# Redesigning a minibinder against a Mycoplasma phosphoesterase

The target is a phosphoesterase from Mycoplasma.

Target sequence: MKKILAISDNHGNKKIVDKILSIEEYDLAIHLGDSEFDSKWANSRFDYAVEGNNDFNGLPLEIKFTFEGLNFLIMHGHTRGIYVHNWDNLPIKIAKQENIDVLIHGHSHIPYIIEKQGVFTSCPGSTTIPRTSDGPTYSVYTIKNRKIYGEIKSIPML

Starting binder sequence: MIRILEPFFNRYDEWLAAWIERDGKVYYANPEMPGRITDPPRKELVPISREDFEEIKRLAEEEYRQ

A model of the two together, with the target as the first chain:
């Protein structure tokens, strides 16, 4: 059983990022963009990190990788037009077009997990400037027997 | 009464969000959701007056300058 920690859209709040990295157990850490820090900051903390629309750090816009027998595509999502009006459908279409198992993205600040049409799509939400009643969030995914499960985690005060 | 517990600012010193206490209860506030504060454990949005929202902003900015 392997775990992925995903953080997105911290918008310059590095303290909350470092706190999450310190309290969670994970095998892989990913950042879905809009850190607002340079690539050295991101690469020292995350195994994979992408460039968001508020980043000027030269990180990849999209990354494909294989982990625990699943094919992943990660992106911030702004370059594919993912946003608040299509977060629940466009990522599914992209994942199917790209023939990948899992798509994880940022940008919308809307945390969710959808498993539909043979693909898994998710956004961790924003650690800092949420757009839903979920408040500030991040996500954890667990892979067991080539099956992925996810949880959106609320960030408590303190 | 509103008290700032922990404010957050971006690299341009603009207010991003804060944990606040209001009438003995903890909420999350940010300017992307003006007129509302969030009760994250209950996943609820609570309406607030414009005056109270502007007070949250003022208090957060005051604390940040200290």

Every structure and binding effect described here is computed, with nothing measured in the lab.

## Round 1: Pro31 to Arg, Leu45 to His

With Pro31 to Arg and Leu45 to His, the binder ranks higher than the starting design and becomes the parent for the next round. Loop position 31 has no stable target contact before or after, and His45 on strand 5 rests against target Ser133 as leucine did. Binder Leu16 newly meets target His11, but the contacts offer no clear explanation.

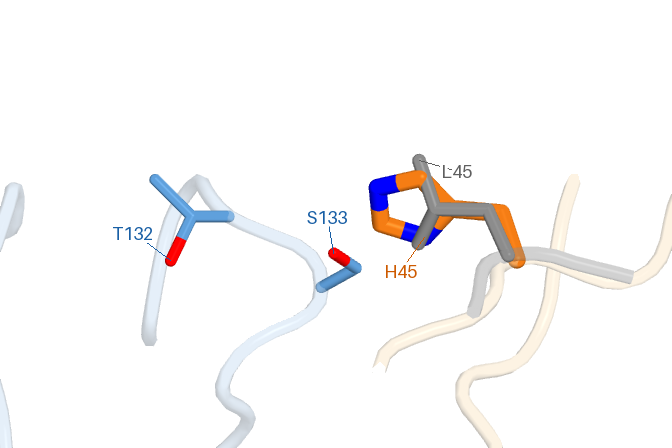
Leu45 to His beside target Thr132 and Ser133, with the old side chain gray, the new one orange and target residues blue. Dashes in these pictures mark polar contacts in a single prediction; a bond that most other predictions lack is treated as absent in the text.

## Round 2: Leu5 to Phe, Tyr28 to Val, Asn30 to Tyr

Leu5 to Phe, Tyr28 to Val and Asn30 to Tyr together rank far lower, with no reliable binding pose. In the parent, strand 1's Leu5 touches target Met157. On strand 3, Tyr28 and Asn30 hydrogen-bond to the target backbone at Thr128 and Pro130, respectively. Valine cannot make tyrosine's bond, and a ring at position 30 may be too bulky.

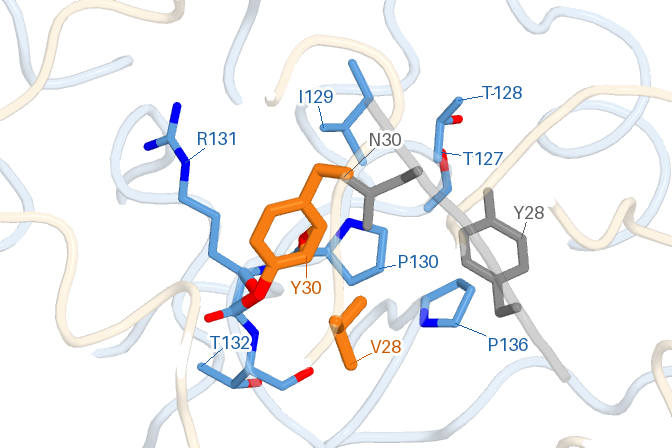
Asn30 to Tyr and Tyr28 to Val, with target Thr128, Ile129, Pro130 and Pro136.

## Round 3: Ala17 to Ile, His45 to Asn

The calculation strongly disfavors Ala17 to Ile with His45 to Asn and cannot place the binder confidently. Ala17 on strand 2 only grazes target Thr128 and Ile129, so there may be too little room for a branched side chain. Asparagine could also disturb the contact His45 makes with target Ser133.

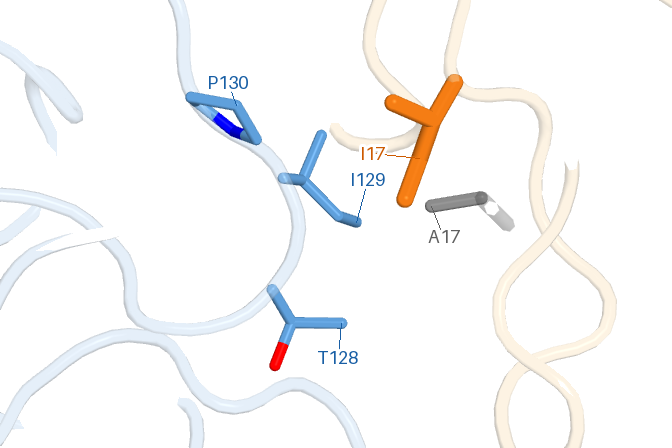
Ala17 to Ile near target Thr128, Ile129 and Pro130.

## Round 4: Glu6 to Lys, Met33 to Ile

Pairing Glu6 to Lys with Met33 to Ile ranks far lower, leaving the pose uncertain. The parent's Glu6, on strand 1, contacts target Leu158, while its loop residue Met33 lies against target Arg131. Either the charge reversal or the exchange of flexible methionine for stiffer isoleucine could be responsible.

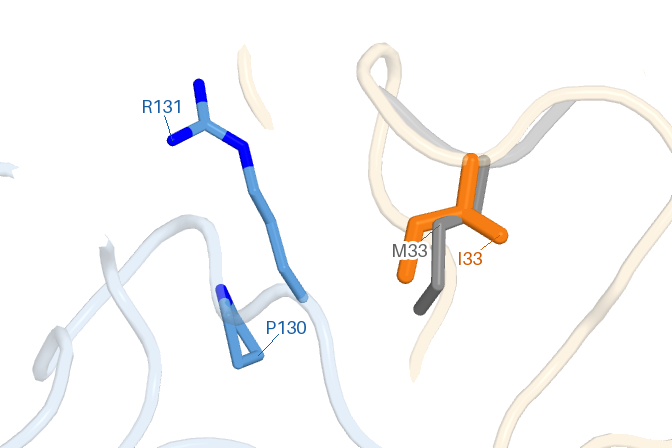
Met33 to Ile, overlaid on the parent's pose beside target Pro130 and Arg131.

## Round 5: Arg11 to Asp, Tyr28 to Arg, Glu44 to Leu

Arg11 to Asp, Tyr28 to Arg and Glu44 to Leu are heavily disfavored as a set, and no dependable complex emerges. The binder's loop residue Arg11 forms a salt bridge with target Glu36, which aspartate would be expected to repel. Arginine at 28 replaces a ring nestled against target Pro130 and Pro136 with a flexible, charged chain. Strand 5's Glu44 only brushes target Ser133.

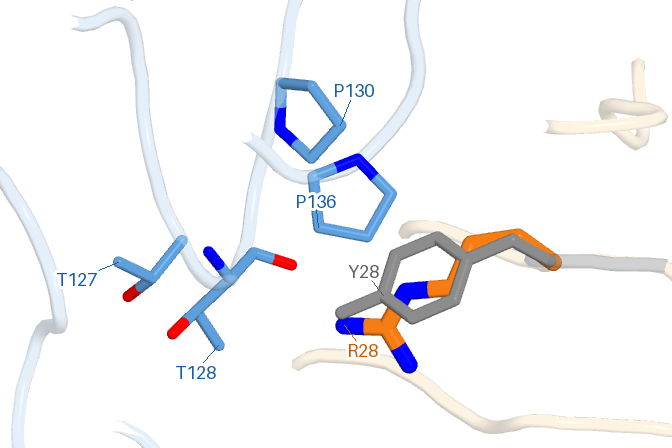
Tyr28 to Arg, overlaid on the parent's pose near target Thr128, Pro130 and Pro136.

## Round 6: Tyr28 to Ile, Thr38 to Ser, Lys43 to His

The variant carrying Tyr28 to Ile, Thr38 to Ser and Lys43 to His ranks far lower, with its placement unresolved. Isoleucine is hydrophobic but lacks tyrosine's ring and hydroxyl. Serine trims a methyl group from Thr38, which meets target Ser133 from strand 4. On strand 5, mostly neutral histidine probably forfeits Lys43's salt bridge with target Asp134.

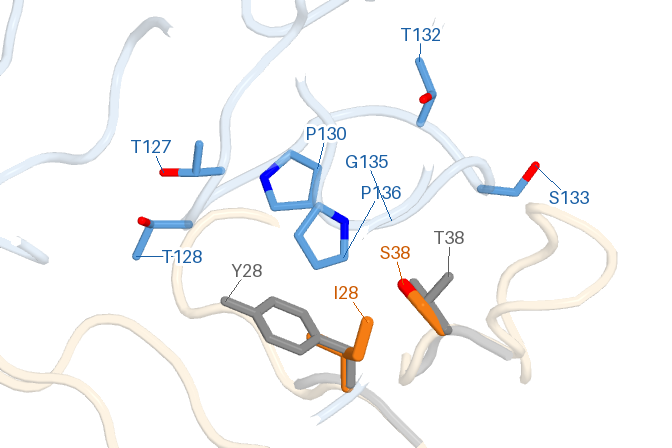
Tyr28 to Ile and Thr38 to Ser, overlaid on the parent's pose with target Thr128, Pro130, Ser133 and Pro136.

## Round 7: Leu5 to Thr, Tyr28 to Phe, Pro40 to Gln

Leu5 to Thr, Tyr28 to Phe and Pro40 to Gln are strongly disfavored and yield no trustworthy pose. Phenylalanine keeps the ring but drops the hydroxyl that bonds to target Thr128. That bond may matter, although the other substitutions also alter contacts: binder Leu5 with target Met157, and the binder's loop residue Pro40 with target Gly135.

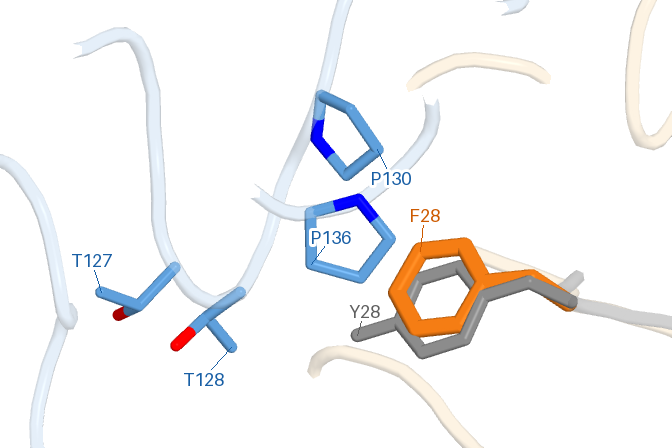
Tyr28 to Phe among target Thr127, Thr128, Pro130 and Pro136.

## Round 8: Val26 to Ile, Thr38 to Val, Pro41 to Gly

The calculation favors Val26 to Ile, Thr38 to Val and Pro41 to Gly, and all three pass into the new parent. Val38 swaps a hydroxyl for a methyl and touches target Gly135 as well as Ser133, suggesting that a nonpolar group suits this spot. Ile26 on strand 3 has a lighter contact with target Met157 than valine had, and loop position 41 still has no stable partner.

Binder His45 gains a hydrogen bond to the backbone of target Ser133. Meanwhile, binder Pro40 leaves target Gly135, and Lys43 loses its salt bridge to target Asp134, so those two contacts appear dispensable.

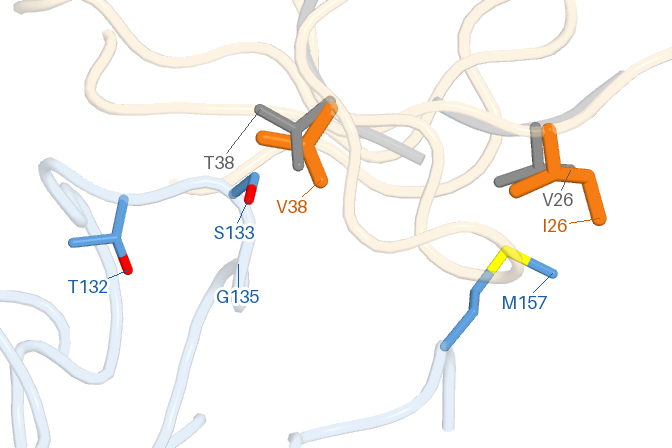
Thr38 to Val and Val26 to Ile, with target Ser133, Gly135 and Met157.

## Round 9: Val38 to Leu, Gly41 to Glu

Adding Val38 to Leu and Gly41 to Glu ranks higher, making this the parent. Leu38 keeps target Ser133 but gives up Gly135, and Glu41, like glycine, finds no lasting contact. Binder Glu6 picks up target Leu158, while binder His45 loses its new hydrogen bond. These mixed changes do not readily explain the gain.

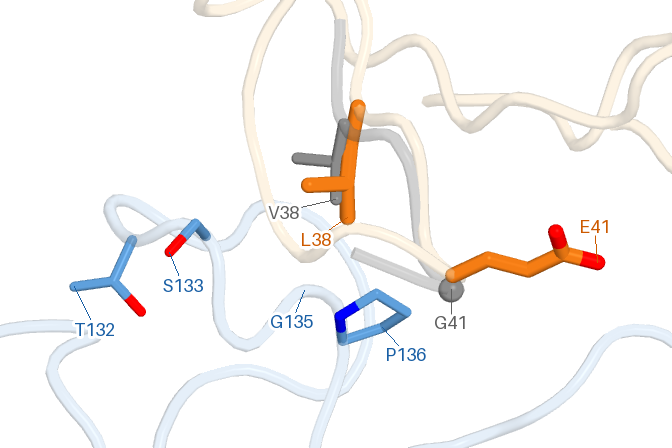
Val38 to Leu and Gly41 to Glu, with target Thr132, Ser133, Gly135 and Pro136.

## Round 10: Phe8 to Asn, Leu16 to Phe, Glu32 to Tyr

With Phe8 to Asn, Leu16 to Phe and Glu32 to Tyr, the design ranks far lower and has no convincing docked position. In the parent, Phe8 on strand 1 and Leu16 on strand 2 both meet target Asn13, with the leucine also reaching target Thr128. Shrinking one and enlarging the other may spoil that fit. Tyrosine also removes the charge behind loop residue Glu32's salt bridge to target Arg131.

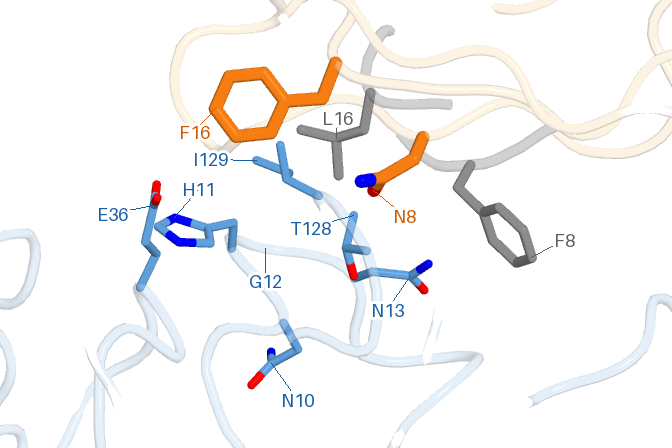
Leu16 to Phe and Phe8 to Asn around target His11, Asn13 and Thr128.

## Round 11: Leu5 to Phe, Arg11 to Lys

Leu5 to Phe plus Arg11 to Lys is disfavored. Phe5 still touches target Met157, and Lys11 keeps the hydrogen bond to target Glu36's backbone, though it leans on that residue instead of target Phe37. The cost may lie nearby, as binder Glu6, Asn10 and Leu16 lose contact with target Leu158, Gly12 and Asn13, respectively.

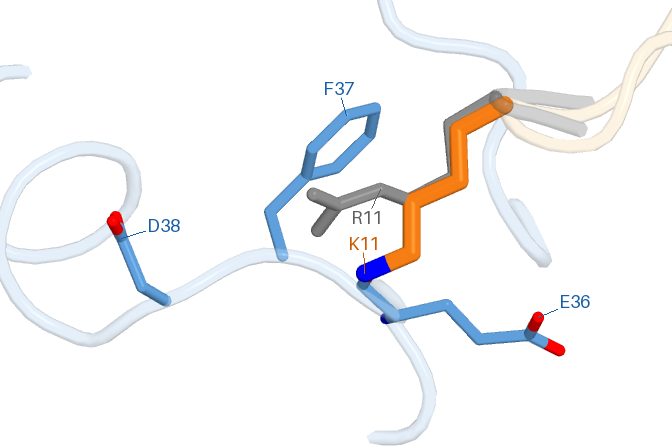
Arg11 to Lys beside target Glu36, Phe37 and Asp38.

## Round 12: Glu6 to Phe, Asn10 to Gln

Glu6 to Phe and Asn10 to Gln rank far below the parent. Phe6 retains target Leu158 but cannot form glutamate's salt bridge with target Lys15. In the binder loop, the longer Gln10 trades contact with target Gly12 for a hydrogen bond to target Glu36. Binder Leu16, Tyr28 and Met33 lose their respective packing against target Asn13, Thr128 and Arg131, suggesting a wider shift.

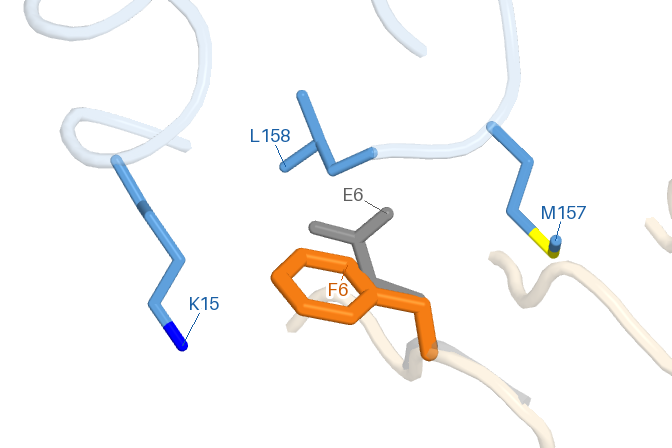
Glu6 to Phe near target Lys15, Met157 and Leu158.

## Round 13: Leu16 to Tyr, Trp19 to Thr

The calculation heavily disfavors Leu16 to Tyr with Trp19 to Thr, both on strand 2, and settles on no clear pose. Trp19 covers target Pro156 and Met157, a nonpolar patch that little threonine is unlikely to span. Tyrosine, like phenylalanine earlier, may overfill Leu16's space beside target Asn13 and Thr128.

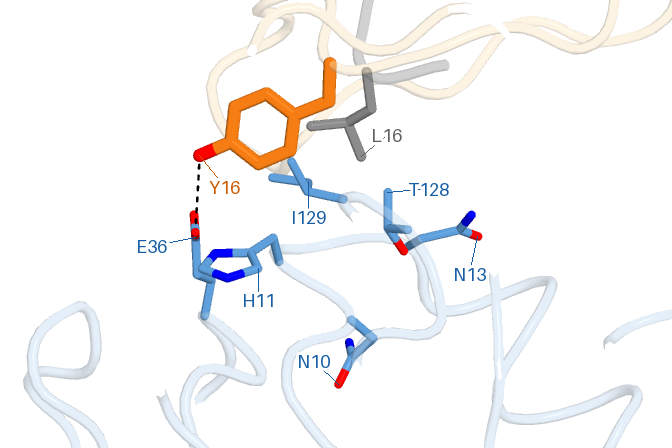
Leu16 to Tyr with target His11, Asn13, Thr128 and Ile129.

## Round 14: Asn10 to Gln, Glu32 to Asp

Combining Asn10 to Gln with Glu32 to Asp ranks far lower. Asp32 keeps the charge but seems too short: it loses the salt bridge to target Arg131 and only skims target Ile129. Gln10 again exchanges target Gly12 for Glu36. As in round 12, binder Met33 parts from target Arg131, and here binder Glu6 also leaves target Leu158. Either substitution could carry the penalty.

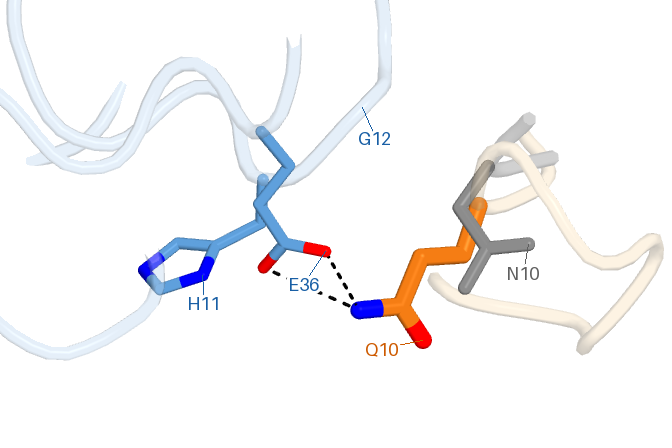
Asn10 to Gln beside target His11, Gly12 and Glu36.

## Round 15: Glu32 to Gln, Leu38 to Asp, Glu44 to Ile

Glu32 to Gln, Leu38 to Asp and Glu44 to Ile are strongly disfavored. Gln32 still lies against target Ile129, but offers target Arg131 a neutral hydrogen bond in place of the salt bridge. Charged Asp38 scarcely reaches target Thr132 and Ser133, and position 44 remains marginal. New contacts from binder Trp19, Arg36 and Pro40 to target Pro136, Arg131 and Gly135 apparently fail to compensate.

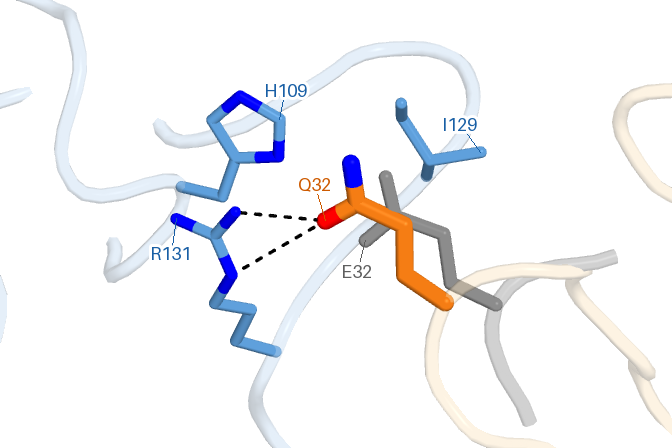
Glu32 to Gln with target His109, Ile129 and Arg131.

## Round 16: Leu5 to Arg, Lys43 to Tyr

The design with Leu5 to Arg and Lys43 to Tyr ranks lower, so the parent stays. Arg5 still contacts target Met157, though it brings a charge to a nonpolar neighbor. Tyr43 preserves the backbone hydrogen bond to target Ser133 and adds contact with target Asp134. Binder Glu6 again loses target Leu158, which may contribute.

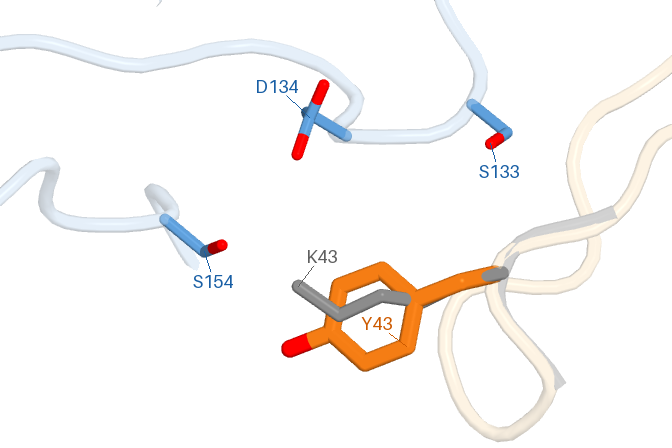
Lys43 to Tyr near target Ser133, Asp134 and Ser154.

## The final design

The best design is the one from round 9, which ranks far higher than the start and has a confidently predicted interface. It carries Val26 to Ile, Pro31 to Arg, Thr38 to Leu, Pro41 to Glu and Leu45 to His.

Final binder sequence: MIRILEPFFNRYDEWLAAWIERDGKIYYANREMPGRILDPERKEHVPISREDFEEIKRLAEEEYRQ

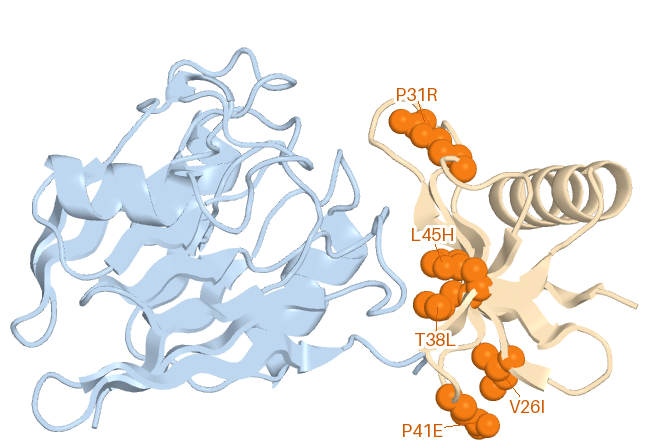
The final complex, with the target pale blue, the binder pale orange and side chains that differ from the start as orange spheres.

## What this target wants from a binder

No substitution is tested alone, so these preferences are inferences. Along the target loop from Thr128 to Pro136, the predictions favor keeping binder Tyr28, with both ring and hydroxyl, and Asn30 for its bond to the backbone. They also favor the length and charge of binder Glu32, alongside flexible Met33, facing target Arg131. Near target Ser133, the higher-ranking designs use nonpolar valine or leucine at 38, histidine at 45 and a backbone hydrogen bond from 43.

At the target's C-terminal end, the predictions favor hydrophobic binder residues Leu5, Trp19 and Ile26 around target Met157, with acidic Glu6 reaching target Lys15. Binder Phe8, Asn10 and Leu16 cover target Gly12 and Asn13, while binder Arg11 engages target Glu36 and Phe37.

The calculation disfavors variants that replace Tyr28 or Glu32, enlarge positions 10, 16 or 17, shrink Phe8 or Trp19, or put an acid at 11 or 38. The favored designs keep the central contact residues and vary those around them.